# A minibinder for the molybdopterin synthase sulfur carrier subunit

The target was the molybdopterin synthase sulfur carrier subunit from Methanomicrobiales.

Target sequence: MKVRVRAFARFREVFGSEQVFDLPEGAGLDALLKTFAGSCEDGDAVLFDTDEKLRDSVVLMHNRRRVDDAAVGRTVLSDGDEVAVFPPVSGG

Starting binder: MSKEELLKELIELFEKLIKELKKEGLSEEEKKKIVKYYTKKFKRILKSFNPETSETLSDIIIYLLETSEDFLEGAEMAWKVVKEAVKKIQ

Backbone model:
């Protein structure tokens, strides 16, 4: 199953503008985000506050729809899906 | 520009954009032109904030307005996301 991740603003400089990941069928968004964060040096620190929680106010979209942090663990991915990540807007 | 002033300007622009996209009889090309027109206006307003905030909000707006299959749905999602993001600015 192939899923595209697009990174924007300062995340583009860390992760590149686009990566494609090959995941097991039925993989969750939480699994993708851990793989994505681990794909780059310092990616975990840039994206996560703790090992399991996105930094406050990171904006996450699945197929152009916003996904709240609480929904990440229950979001199942499909082949050809797109995920977009944006850094926090306010300098926190 | 204050956070409150920014939010007021964005409300006015998104409401106008959504009203324009709800008009009947628009071709896809006409909707594209409307979206491009408002994208320029969003960028202009956002330049009055710090560069990092401006870049992120512009990227969200451009992504949703220009890549969504349905321009109205994209505009409504962009407004929802941007409104929530601006309210979190300190």

Every structure and effect described here was computed, not measured.

## The two ends of binder helix 3

Swapped into the starting design, Glu52Tyr and Ser68Tyr were predicted to impair binding severely. Binder Glu52, in helix 3, had formed a salt bridge with target Arg10, while Ser68, in the following loop, only grazed target Arg64. Tyrosine removed the charge at one site and added bulk at both, but the candidate could not be placed reliably, leaving the cause open.

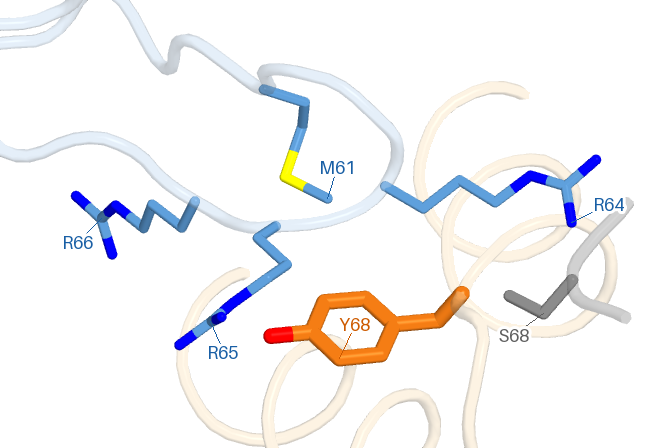
Ser68Tyr near target Met61, Arg64, Arg65 and Arg66, with the old side chain gray, the new one orange and the target's residues blue. In every panel, a dashed line is a polar contact in that particular model; the discussion ignores those that don't recur across predictions.

The next candidate carried Glu52Gly, Thr53Asp and Ser68Gly, and the computed verdict was a large loss. Binder Asp53 hydrogen-bonded to target Ser90, whereas Thr53 had bonded to the backbone of target Val89. Neither glycine held a contact, and Val81 and Glu84 in binder helix 4 lost theirs. Glycine's flexibility may have loosened both ends of helix 3.

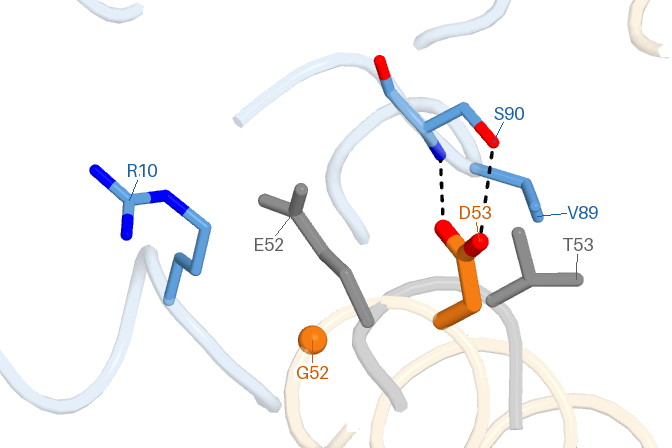
Thr53Asp and Glu52Gly with target Arg10, Val89 and Ser90.

Applied together, Thr53Asp, Thr67Glu and Lys88Arg were predicted to benefit binding, and this candidate became the best design so far. Binder Asp53 packed against target Val89 and hydrogen-bonded to the backbone of Ser90 and Gly91 in the target's tail. Binder Glu67 replaced threonine's hydrogen bonds to target Arg64 with salt bridges to both Arg6 and Arg64. Binder Arg88, like the lysine before it, sat near the like-charged target Arg66. Carboxylates suit backbone amides and arginines, so the two acids plausibly helped, though neither was tested alone.

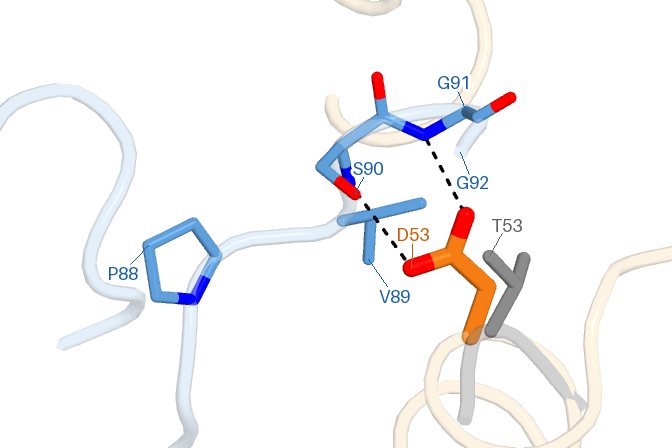
Thr53Asp beside target Pro88, Val89, Ser90, Gly91 and Gly92.

Glu55Met and Leu57Asn probably left the binder holding the target far less tightly. In binder helix 3, Glu55 had touched target Ala9 and paired with Arg12, while Leu57 had packed against target Val89. Neither replacement kept a stable contact, and the binder docked differently. Removing a charge beside arginine and putting a polar group beside valine could both have contributed.

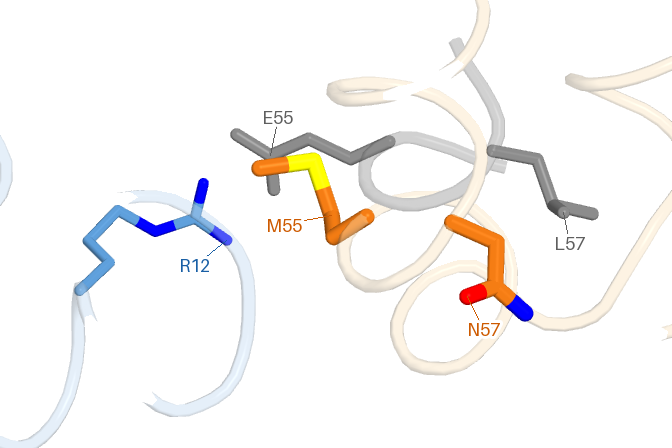
Glu55Met and Leu57Asn with target Arg12, the old binder overlaid on the new pose.

## Binder helix 4 and the target's tail

Glu52Gly, Lys80Tyr and Val81Thr made a much worse binder in the prediction. Binder Glu52 had by now only brushed target Arg10, Lys80 had no lasting contact, and Val81 had rested against target Met61 and Arg66. Threonine is a polar counterpart of valine and may have suited that spot poorly, but no dependable complex emerged to show it.

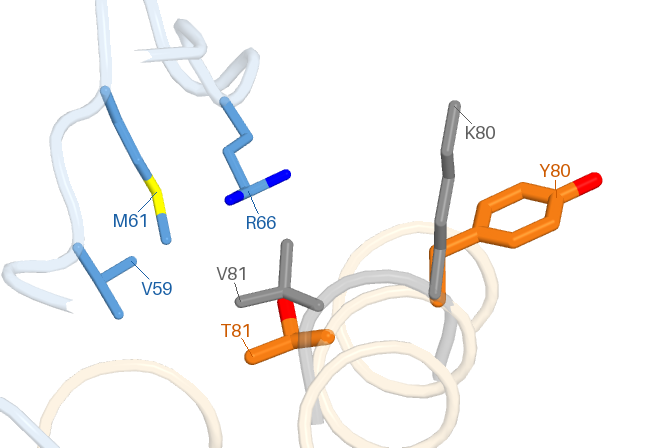
Val81Thr and Lys80Tyr with target Val59, Met61 and Arg66, the candidate overlaid on the earlier design's pose.

Introduced into the best design so far, Phe49Met and Ala85Ile boosted predicted binding, and both were carried forward. Binder Met49, in a loop, lightly touched target Val89, where phenylalanine had made no regular contact. Binder Ile85, in helix 4, packed against the same valine, as alanine had. A fuller hydrophobic pocket around it could explain the gain, but the credit cannot be divided.

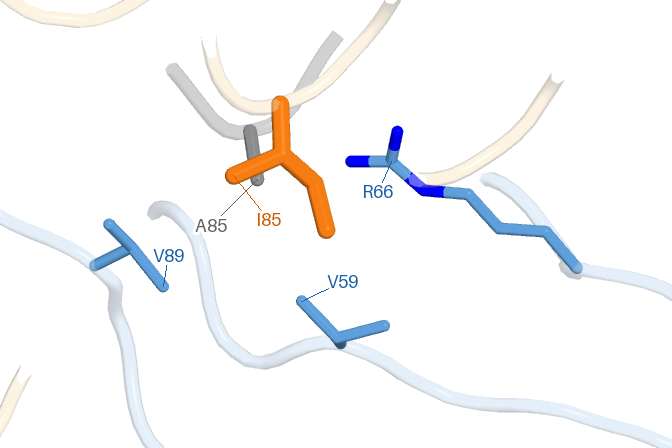
Ala85Ile with target Val59, Arg66 and Val89.

For Val35Ala, Met77Gln and Ile89Phe, the modelled verdict was a heavy loss. Binder position 35, in helix 2, stayed off the interface. Binder Gln77 only skimmed target Arg64 and Arg65, whereas methionine had packed against Arg65. Near the binder's end, Phe89 kept isoleucine's contacts with target Val89 and Gly91 but lost Ser90. These modest changes did not clearly account for so large a drop.

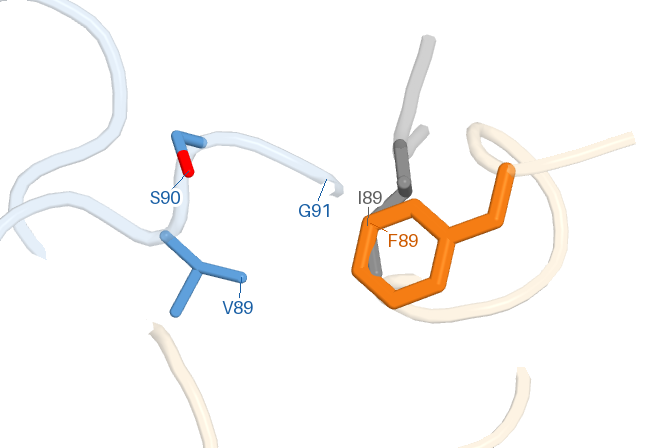
Ile89Phe with target Val89, Ser90 and Gly91.

Asn50His, Asp53Tyr and Glu73Met were predicted to be strongly detrimental. Binder His50 lost asparagine's faint contact with the target's tail. Binder Tyr53 lay against target Val89 and Ser90 without aspartate's backbone hydrogen bonds, and Met73 gave up glutamate's salt bridge to target Arg65. The added nonpolar surface apparently could not replace those polar interactions.

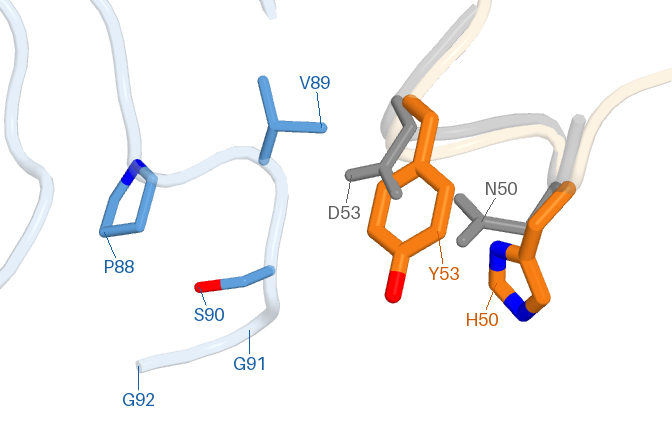
Asp53Tyr and Asn50His along the target from Pro88 to Gly92.

Asp53Ser, Glu76Arg and Met77Gln probably left binding about as tight as before, and were not kept. Binder Ser53 retained the hydrogen bond to target Ser90 but lost the one to Gly91, while binder Asn50 gained a bond to Ser90. Binder position 76 remained out of contact. Binder Gln77 traded packing on target Arg65 for a hydrogen bond to the Arg64 backbone, and binder Glu67 regained a salt bridge to Arg64. A small polar residue thus seemed adequate at 53, and glutamine tolerable at 77, at least in this combination.

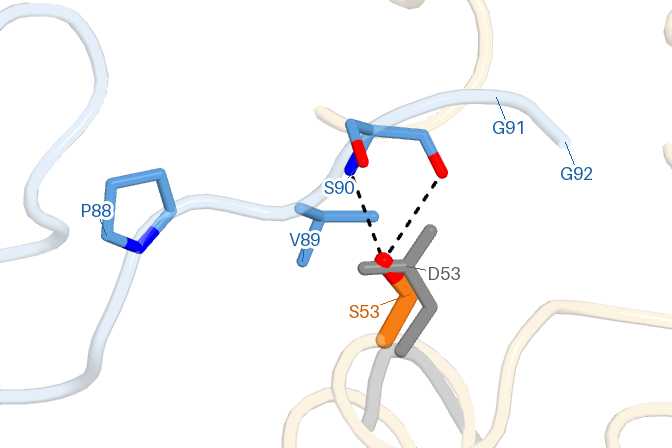
Asp53Ser along the target from Pro88 to Gly92.

## The middle of helix 3 and the target's sheet

Glu52Ala, Tyr63Phe and Ile89Phe gave a worse predicted binder. Binder Tyr63 had lain across target Arg6, Phe8, Met61, Arg64, Glu82, Ala84 and Phe86, hydrogen-bonding to Glu82. Phenylalanine preserved most of this packing but, lacking the hydroxyl, lost Glu82. Binder Ala52 merely grazed target Arg10, and Phe89 kept isoleucine's partners. The missing hydrogen bond was a plausible cause, though not an isolated one.

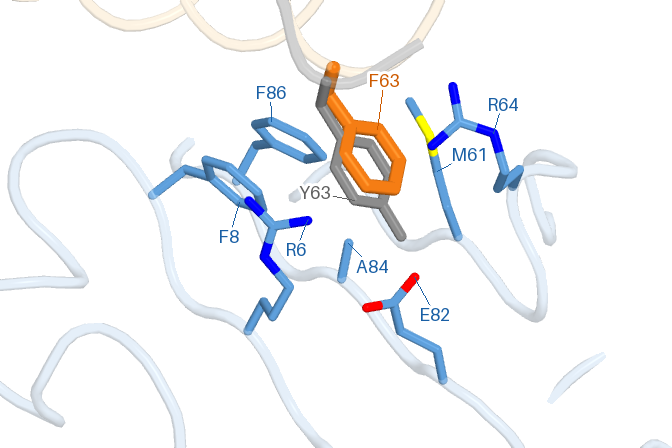
Tyr63Phe among target Arg6, Phe8, Met61, Arg64, Glu82, Ala84 and Phe86.

Swapped in together, Glu55Tyr, Glu67Leu and Glu84Leu sharply impaired computed binding. Binder Glu55 had rested on target Ala9, while Glu67 and Glu84 had formed salt bridges with target Arg6 and Arg66, respectively. The model found no trustworthy arrangement for this candidate. Stripping three acids from a binder facing so many arginines likely spoiled the charge match.

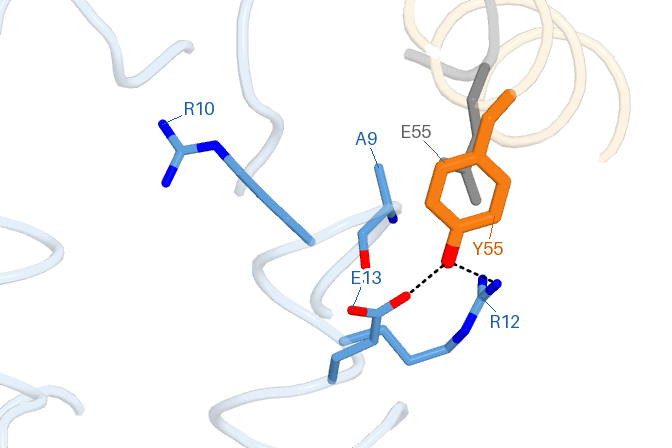
Glu55Tyr near target Ala9, Arg10, Arg12 and Glu13.

Tyr63Trp, Glu67Leu and Ile89Ala drew a predicted verdict of a large loss. Binder Trp63 covered much the same surface as tyrosine but lost target Arg6 and the hydrogen bond to Glu82. Binder Leu67 also lost target Arg6, just touching Arg64. Binder Ala89 reached target Val89 but no longer Ser90 or Gly91. Contacts therefore thinned at both the sheet and the tail.

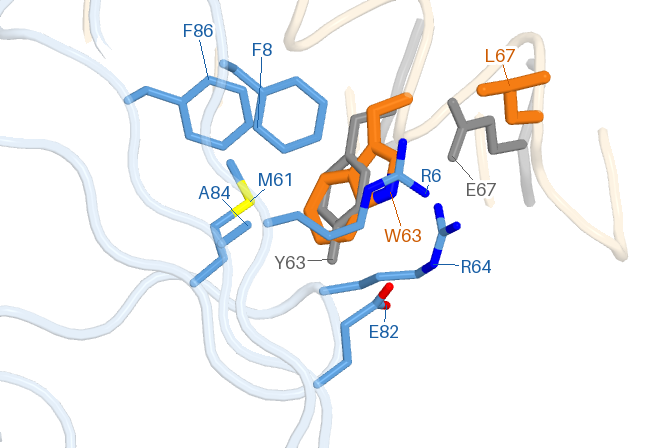
Tyr63Trp and Glu67Leu facing target Arg6, Phe8, Met61, Arg64, Glu82 and Phe86.

Applied to the best design so far, Asp59Ser and Tyr63Leu were predicted to be very harmful to binding. Binder Asp59 had hydrogen-bonded to the backbone of target Ala9 and formed a salt bridge with Arg12; serine kept only its packing on target Phe8 and Phe86. Binder Leu63 also packed against just those two rings, though its backbone still bonded to target Arg64. Both side chains seemed too small to reach the remaining partners.

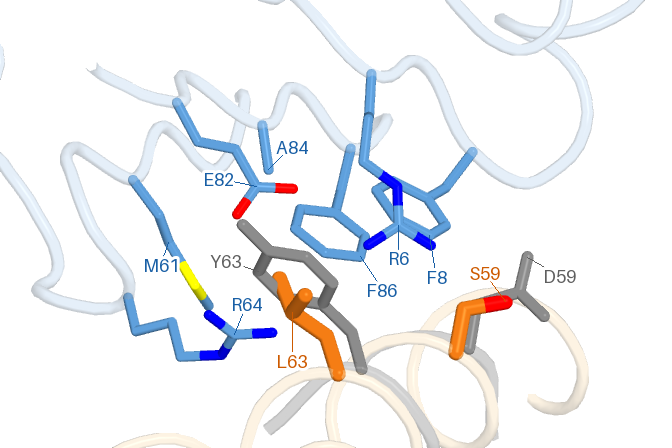
Tyr63Leu and Asp59Ser with target Arg6, Phe8, Met61, Glu82 and Phe86.

Tyr63Met, Ser68Glu and Ile85Phe probably left the binder much more weakly attached. Methionine removed the binder's broad ring from the target's sheet, glutamate added charge where serine had grazed target Arg64, and phenylalanine enlarged the side chain beside target Val89. With the docking uncertain, lost packing and crowding both remained guesses.

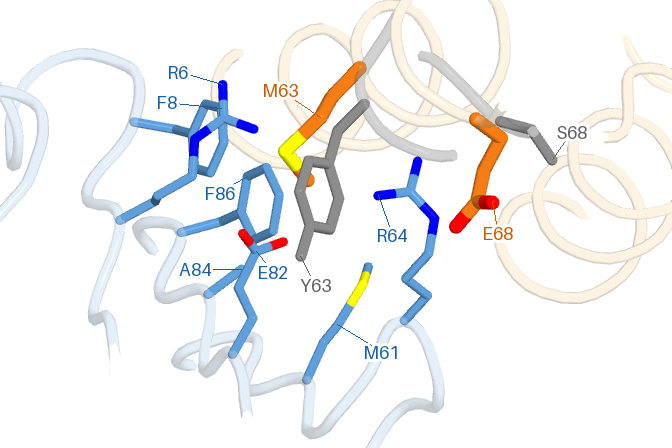
Tyr63Met and Ser68Glu with target Arg6, Phe8, Met61, Arg64 and Glu82, the candidate overlaid on the earlier design's pose.

## The flanks and floor of the interface

Met77Gln and Val81Thr yielded a far worse binder in the model. Binder Gln77 again exchanged packing on target Arg65 for a bond to the Arg64 backbone. Binder Val81 had by now only lightly touched target Met61 and Arg66, and threonine brushed Met61 alone. Since Met77Gln had appeared in a neutral candidate, suspicion fell on Val81Thr or the pairing, although the contacts explained little.

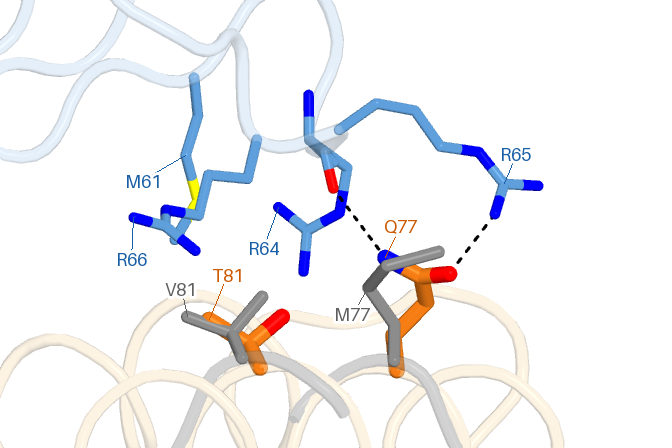
Met77Gln and Val81Thr with target Met61, Arg64, Arg65 and Arg66.

Introduced together, Glu52Gly and Ile89Phe greatly impaired predicted binding. Binder position 52 had no lasting contact before or after, but the binder shifted, and both Phe89 and Asp53 lost the target's tail. New contacts, including binder Glu69 with target Arg64 and Arg65, did not compensate. Every candidate containing either mutation had fared worse, but neither was tried alone.

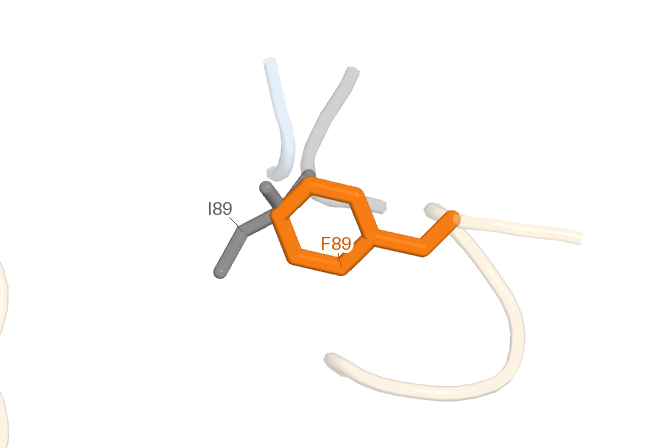
Ile89Phe, with the old binder overlaid on the new pose and no target residue close enough to draw.

For Thr56Phe and Asp59Glu, the computed verdict was a steep loss. Binder Thr56 had nestled against target Pro87 and Val89, and Asp59 had joined target Ala9 and Arg12 while packing on Phe8 and Phe86. No convincing complex was obtained. Glutamate preserved the charge, so extra bulk or length in this close-fitting stretch of helix 3 may have been the problem.

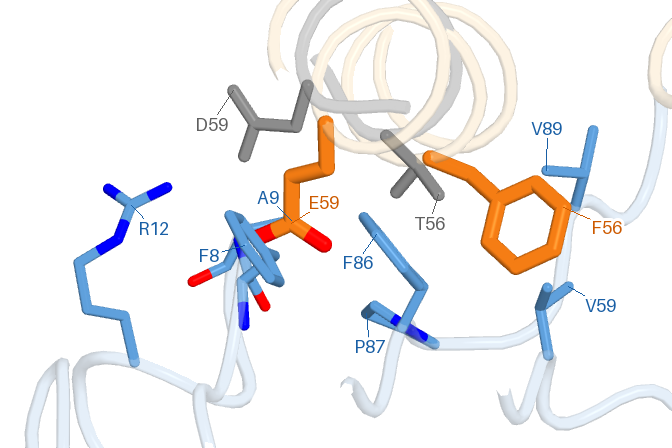
Asp59Glu and Thr56Phe with target Phe8, Ala9, Arg12, Phe86, Pro87 and Val89, the candidate overlaid on the earlier design's pose.

## What this target wants from a binder

The best design overall combined Thr53Asp, Thr67Glu and Lys88Arg with Phe49Met and Ala85Ile. It had a confidently modelled interface and was predicted to bind better than the start.

Final binder: MSKEELLKELIELFEKLIKELKKEGLSEEEKKKIVKYYTKKFKRILKSMNPEDSETLSDIIIYLLEESEDFLEGAEMAWKVVKEIVKRIQ

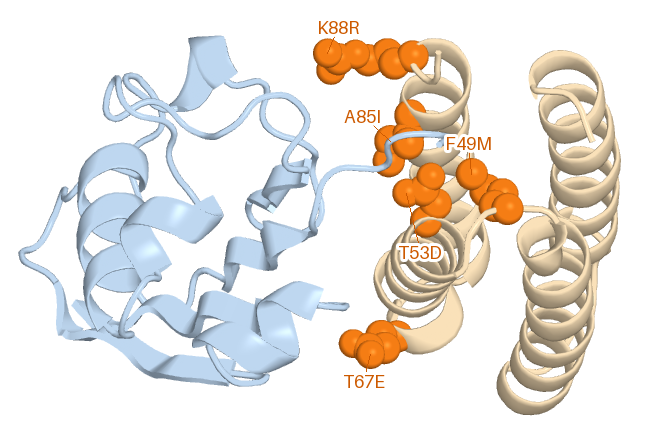
The whole final complex, with the target pale blue, the binder pale orange and the side chains that differ from the start as orange spheres.

The predictions favored a central binder Tyr63, with its ring spread over the target's sheet and its hydroxyl on target Glu82, flanked by binder Ile60 and Leu64. They also favored acids facing the target's arginines: binder Asp59 with target Arg12, Glu67 with Arg6, Glu73 with Arg65 and Glu84 with Arg66. Binder Arg88 paired with target Asp56, despite the nearby Arg66.

At the target's tail, the preferred arrangement surrounded Val89 with binder Thr56, Leu57, Ile85 and Ile89. A small hydrogen-bonding residue at binder position 53, aspartate or perhaps serine, engaged the tail's backbone.

The predictions argued against replacing binder Tyr63 or Asp59, swapping interface acids for hydrophobic residues, and introducing glycine at 52, threonine at 81 or aromatic rings around the target's tail. Because every candidate combined mutations, these preferences are inferences from recurring patterns and modelled contacts.